# Mutating a minibinder against a nuclease A inhibitor family protein

The target was a nuclease A inhibitor family protein from Acidobacteriota, possibly a single domain of it.

Target sequence: MRSDEQIVEDLERATAGLFIMSESDYPFQVIRWEGLNEITPQFLREVTGQNDDAPVTVQSVAGFFGNRMAVQKLTGERDRVELKGYEALLRILNDNLDDLKVYRIGEINIPVFILGRSKTGNWLGLSTRVVET

Starting binder: SDITITIDLENEEITGDGVDNMILKIKDDEIAIAPEGPEDYEIYRFILFELEDGVWVLDVAIIFREDSNGNTKIYTKEDLEVEYDGDEIIIR

Here is the predicted structure of the unmutated complex.
Amino acid sequence: MRSDEQIVEDLERATAGLFIMSESDYPFQVIRWEGLNEITPQFLREVTGQNDDAPVTVQSVAGFFGNRMAVQKLTGERDRVELKGYEALLRILNDNLDDLKVYRIGEINIPVFILGRSKTGNWLGLSTRVVET
Amino acid sequence: SDITITIDLENEEITGDGVDNMILKIKDDEIAIAPEGPEDYEIYRFILFELEDGVWVLDVAIIFREDSNGNTKIYTKEDLEVEYDGDEIIIR
Repeated sequence: MRSDEQIVEDLERATAGLFIMSESDYPFQVIRWEGLNEITPQFLREVTGQNDDAPVTVQSVAGFFGNRMAVQKLTGERDRVELKGYEALLRILNDNLDDLKVYRIGEINIPVFILGRSKTGNWLGLSTRVVET
Repeated sequence: SDITITIDLENEEITGDGVDNMILKIKDDEIAIAPEGPEDYEIYRFILFELEDGVWVLDVAIIFREDSNGNTKIYTKEDLEVEYDGDEIIIR
């Protein structure tokens, strides 16, 4: 069984130099949250410094990443390297985390968390940001 | 894996699990299966082959599959095997 520390190390390695692409490109940061029974909208607003009424939406990993991997972008060498990076990252998330979801907070300049539950019950994953107008 | 996707190279067609909304592109040294556009949330297959010394080699695979509870399973190239049968490439 892979420990939380090993999962974090793998995520750090897999995200080095990898970006999520939107109107502005952002890197990933690894997240480890302990002692939470659930991820709530208010908790997410607090950790991102958002207003109490900021919209919080939940999205599947497929919806989030699928939107960024359209066929129109698959024909270049740079796109292939990026896609290989996403493949490796997604494998780590899928193999080690349960209930994997994407949480989006606010609008336009949107903090994003990609989180699941490890076998120890902690919340692990990634934070990033997308710009969508 | 419990996924089967077949590429018919002669007719330039794909069949199989979850490919109804996918685009097949065949170039001199690349085969790609992917969603048509960036906003098509129903398309969950990304598969790339590269031609290496006369053989189509699976280079990238990202396959999203939803179970009956709405949970997403993710398959990557390491979960898949490639079979070659005449003019067909079979991924399973």

All structures and outcomes below were computed by comparing predicted interfaces, and none was measured.

## 1. A34V and F64Y

Combining A34V with F64Y was predicted to be deleterious. The binder's strand residue F64 had nestled against target V61, A62, M69 and L90, but tyrosine kept only A62, perhaps because its hydroxyl suited this nonpolar patch poorly. Binder position 34 switched from target V71 to L74, so either mutation could have contributed.

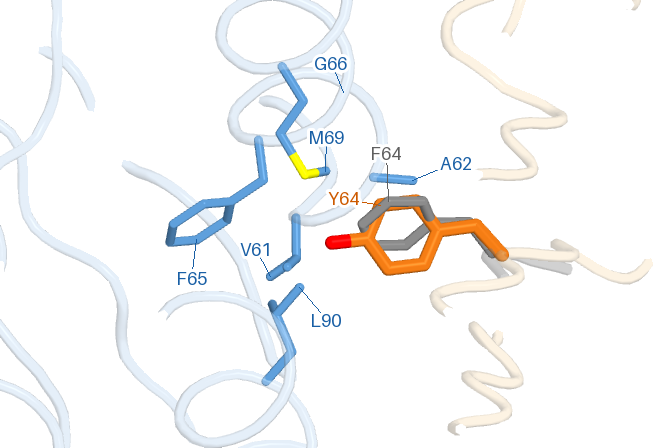
F64Y near target V61, A62, M69 and L90, with the old side chain gray, the new one orange and target residues blue. Each close-up shows one of several predicted models, with close polar atoms joined by dashes; a bond that most other predictions lack is treated as absent in the text.

## 2. V60E

With V60E, the modelled interface deteriorated sharply. Binder V60, on a strand, had rested against the target's helical L83, K84 and E87. Glutamate hydrogen-bonded to the K84 backbone but brought a negative charge close to E87, a likely source of repulsion.

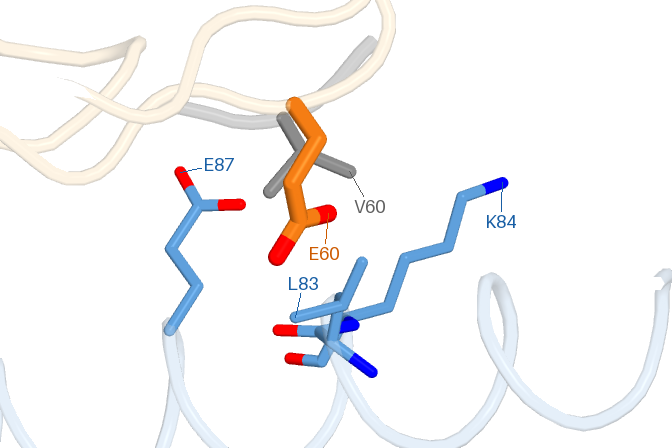
V60E beside target L83, K84 and E87.

## 3. D59Q and A61K

The mutant carrying D59Q and A61K had much lower predicted affinity. Binder D59 had formed salt bridges with target R80 and K84, whereas neutral glutamine retained only K84, through a hydrogen bond and packing. Binder position 61 kept its backbone bond to target E87. The lost charge pairing was a plausible cause, though neither mutation was tested alone.

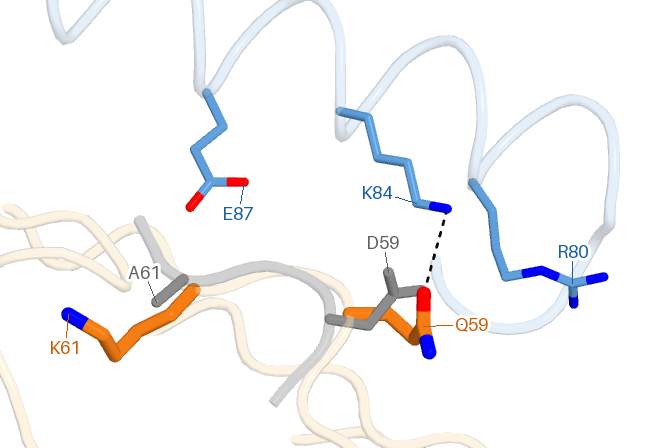
D59Q and A61K with target R80, K84 and E87.

## 4. I74F and D79A

Together, I74F and D79A were predicted to be strongly deleterious. At binder strand position 74, phenylalanine still touched target L90 and N94 but lost the backbone hydrogen bond to N94. Alanine removed the salt bridge from the binder's loop residue D79 to target R91, and binder T76 also lost its hydrogen bond to that arginine.

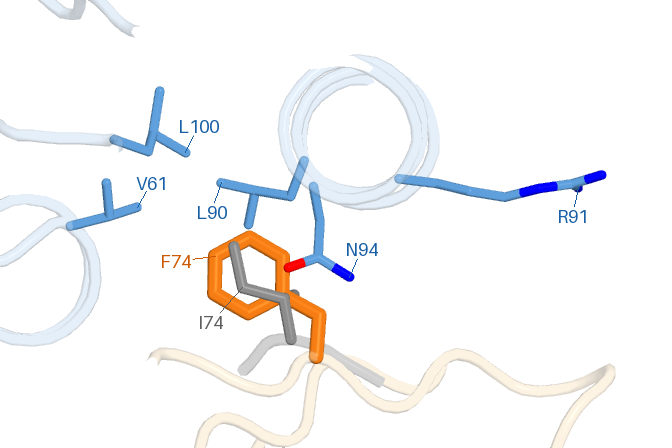
I74F near target L90, R91 and N94.

## 5. Y41E and V60N

Predicted affinity fell with Y41E and V60N. Binder loop position 41 only grazed target G63 before and after. Asparagine at binder position 60 hydrogen-bonded to target E87 but let go of L83, and binder D59 lost its salt bridge to target R80. Alongside V60E, this suggested that polar groups were poor replacements for valine's nonpolar surface.

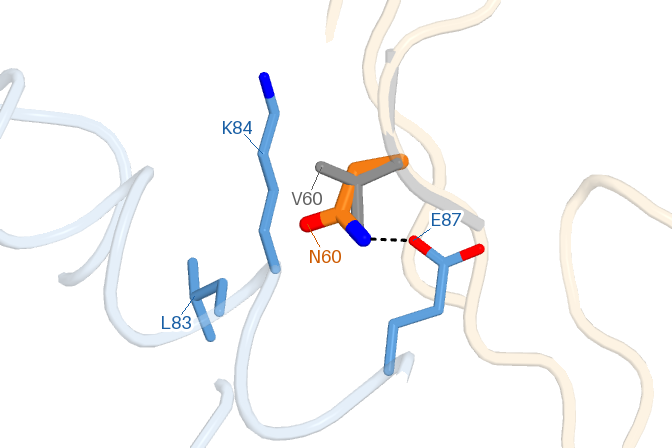
V60N beside target L83, K84 and E87.

## 6. M22Q and P35A

The modelled interface improved with M22Q and P35A, and this mutant became the current lead. Binder position 22 had no stable target contact in either form. At strand position 35, alanine gave up proline's backbone hydrogen bond to target V71 and merely brushed A70 and V71. Elsewhere, binder F64 reached target F65 and binder E66 hydrogen-bonded to target S60, while binder A61 lost its bond to target E87. The binder may have settled differently, but neither mutation could be credited alone.

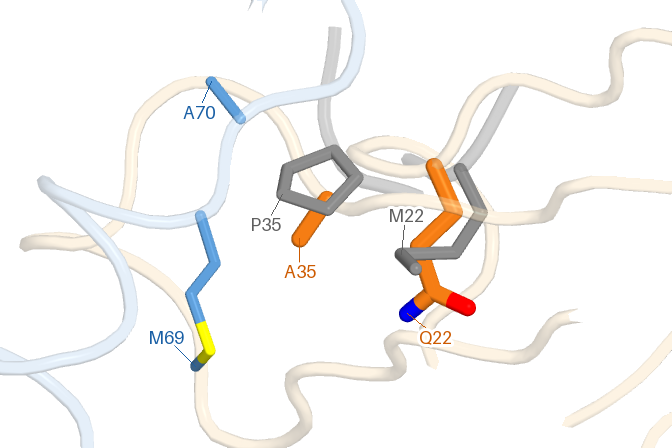
P35A and M22Q, with target M69 and A70.

## 7. P38R

P38R was predicted to be neutral, and the current lead stayed. The binder's loop proline had touched target N67, while arginine found no lasting partner. New contacts elsewhere, including binder F46 with target L74, may have offset the loss.

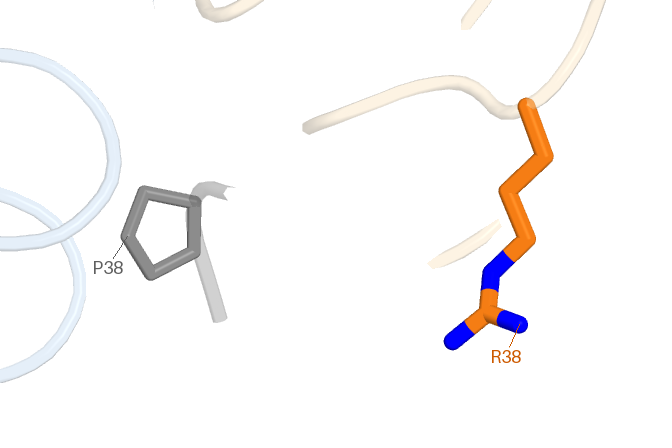
P38R, with the old binder laid onto the new pose and no target residue close enough to draw.

## 8. D79L

D79L lowered predicted affinity. Leucine could not replace the aspartate's salt bridge to target R91 and made no consistent contact. The binder also shifted, drawing its F46 away from target G66 and M69, and its L48 away from target R80.

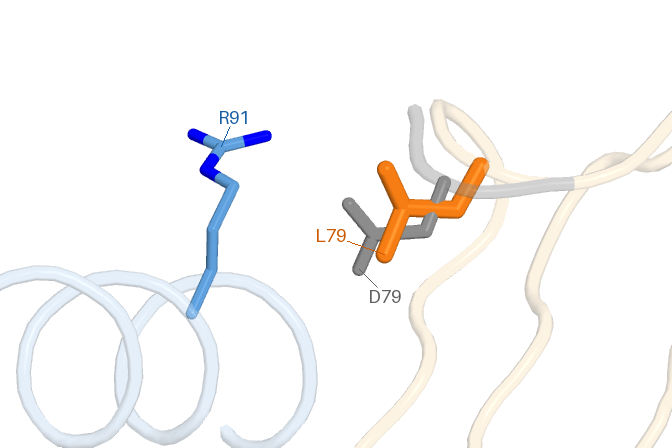
D79L near target R91.

## 9. E30R and F64S

E30R with F64S caused a large deterioration of the modelled interface. The binder's strand residue E30 had formed a salt bridge with target R80. Arginine set like charges side by side, although it hydrogen-bonded to the backbone of target L74 and G76. Serine at binder position 64 all but abandoned the nonpolar patch, just skimming target A62. Both changes could have been costly.

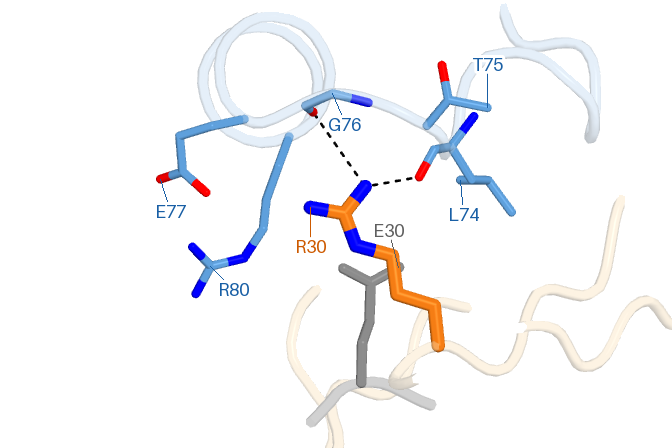
E30R near target L74, G76 and R80.

## 10. F64Y

On its own, F64Y gave far lower predicted affinity than the current lead. Tyrosine again kept target A62 while losing V61, M69 and L90, and here F65 too. Binder V60 also slipped off target L83 and K84. The added hydroxyl was thus enough to disrupt the model, probably through its length or polarity.

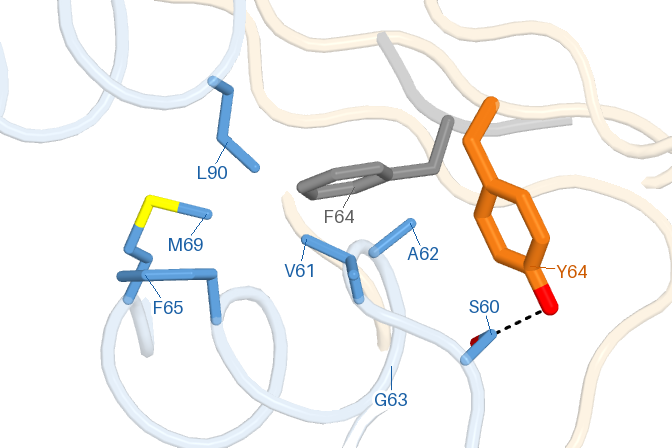
F64Y among target V61, A62, F65, M69 and L90.

## 11. A61S and T76H

The pairing of A61S and T76H was predicted to be highly deleterious. Binder position 61 regained its backbone bond to target E87. The binder's strand residue T76 had touched target E87 and hydrogen-bonded to R91, whereas histidine only leaned on R91 and bonded to D95 instead. Binder F46 and V60 lost contacts too, suggesting that the bulkier ring may have disturbed the fit, though serine's share was unknown.

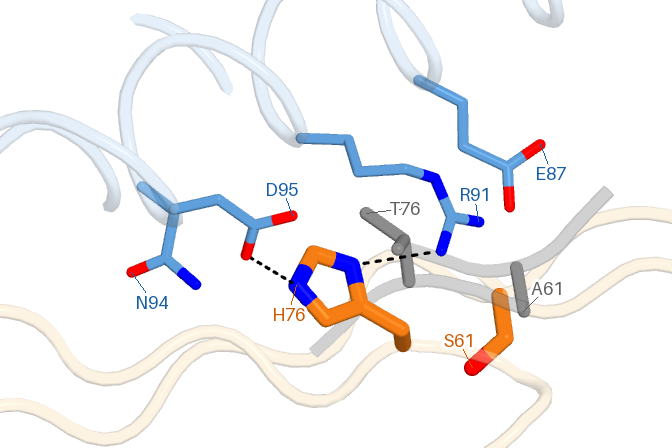
T76H and A61S with target E87, R91 and D95.

## 12. D79W

Under D79W, the modelled interface deteriorated. Tryptophan surrendered the salt bridge to target R91 for a glancing contact with D95. Binder E78 also came close to target E87, an unfavorable meeting of two acids.

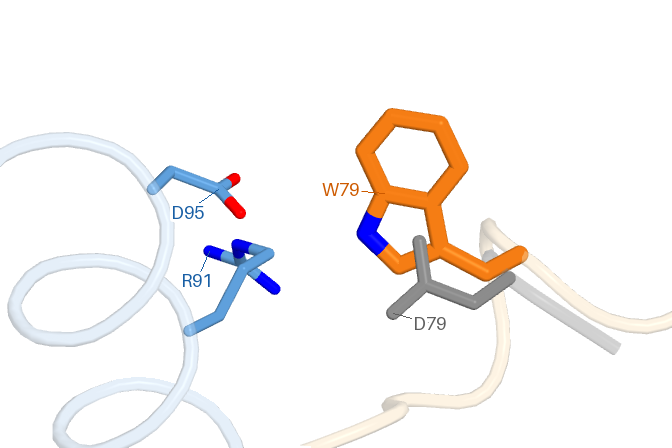
D79W near target R91 and D95.

## 13. I23K

Predicted affinity was lower for I23K. The binder's strand residue I23 had lain against target V71, and lysine made no stable contact. Losing this small hydrophobic pairing probably accounted for the drop.

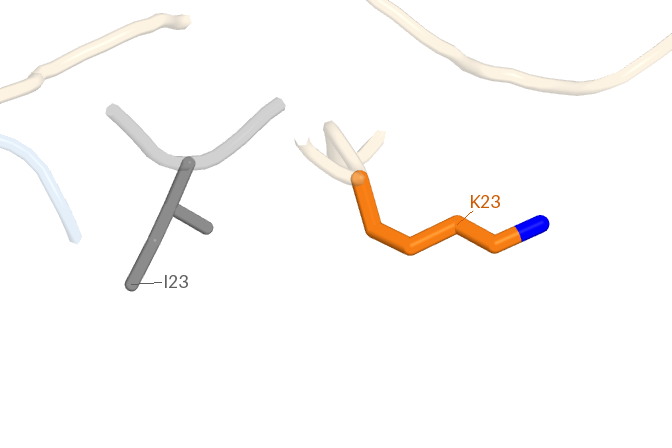
I23K, with the old binder overlaid on the new pose and no target residue near enough to show.

## 14. D79E

D79E was predicted to be deleterious. Glutamate preserved the salt bridge to target R91, but neighboring binder E78 lost its own, and binder I62 left target L83. Since leucine and tryptophan had also fared worse, this position appeared to depend on aspartate's short reach as well as its charge.

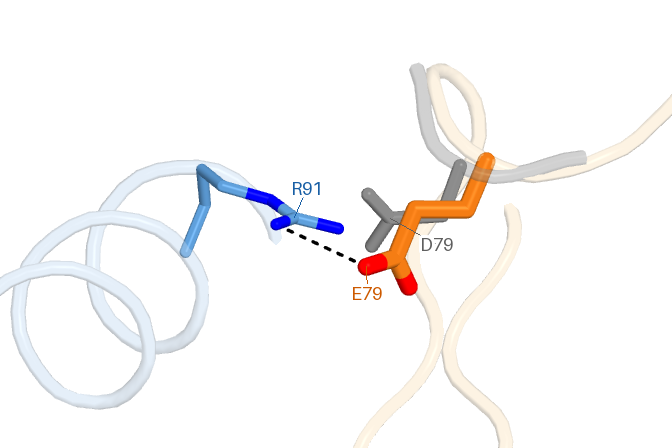
D79E with target R91.

## 15. F64L

F64L was predicted to be beneficial and was carried forward as the current lead. Leucine touched only target A62, as tyrosine had, so local contacts did not explain the gain. Elsewhere, binder D40 and the backbone of binder P38 formed hydrogen bonds to target N67, and binder A61 recovered its backbone bond to target E87. A smaller, still nonpolar side chain may have let the binder seat better, in a way that polar tyrosine and serine did not.

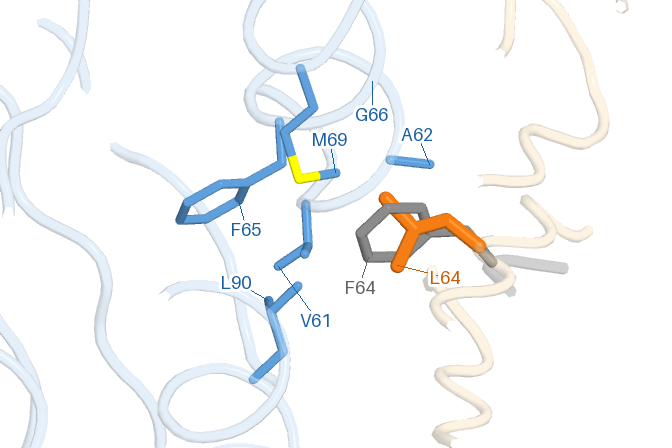
F64L among target V61, A62, F65, M69 and L90.

## 16. E30Y and N71R

E30Y plus N71R left predicted affinity about the same, and neither was kept. Tyrosine at binder position 30 replaced the salt bridge to target R80 with a hydrogen bond and packing. At binder strand position 71, arginine traded a hydrogen bond to target K101 for a salt bridge to D99. These gains may have balanced the loss of the bonds to target N67 and of binder D59's salt bridge to target R80.

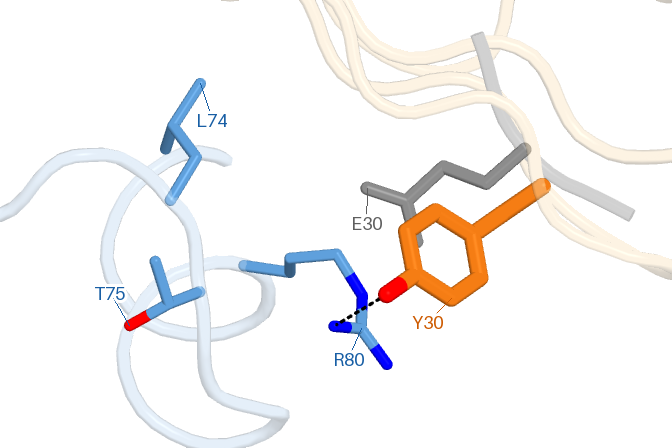
E30Y near target L74, T75 and R80.

## What the predictions favor

The best design carried M22Q, P35A and F64L. Its interface was confidently modelled, and its predicted affinity was far higher than the starting binder's.

Final binder: SDITITIDLENEEITGDGVDNQILKIKDDEIAIAAEGPEDYEIYRFILFELEDGVWVLDVAIILREDSNGNTKIYTKEDLEVEYDGDEIIIR

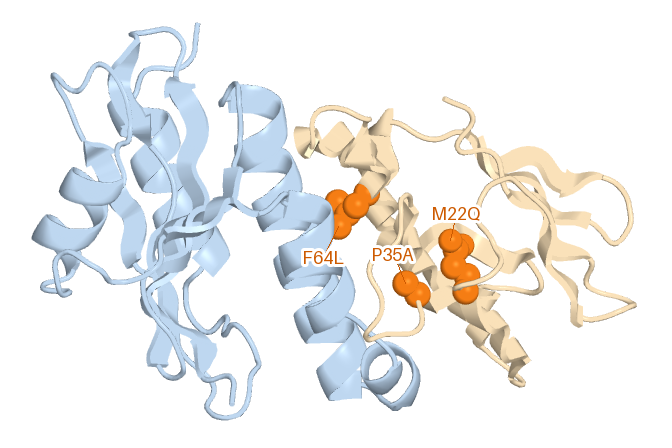
The final complex, with the target pale blue, the binder pale orange and side chains that differ from the start as orange spheres.

The predictions favor binder strands that lay nonpolar side chains across the target's helices. Binder F46, L48, V60, I62 and I74 together covered target M69, L83, Y86 and L90, although only positions 60 and 74 were varied. Position 64 did best with leucine, and position 23 preferred isoleucine to lysine.

Around this core, the models favor binder D59 facing target R80 and K84, and glutamate or possibly tyrosine at binder position 30 facing R80. They also favor a small hydrogen-bonding residue, binder T76, at target R91, and binder backbone bonds to target N67, E87 and N94. Aspartate outperformed every replacement at binder position 79, although its salt bridge was not among the final model's contacts.

The predictions argue against polar side chains at binder positions 60 and 64, against like charges beside target E87 or R80, and, more tentatively, against bulky rings at binder positions 74 and 76.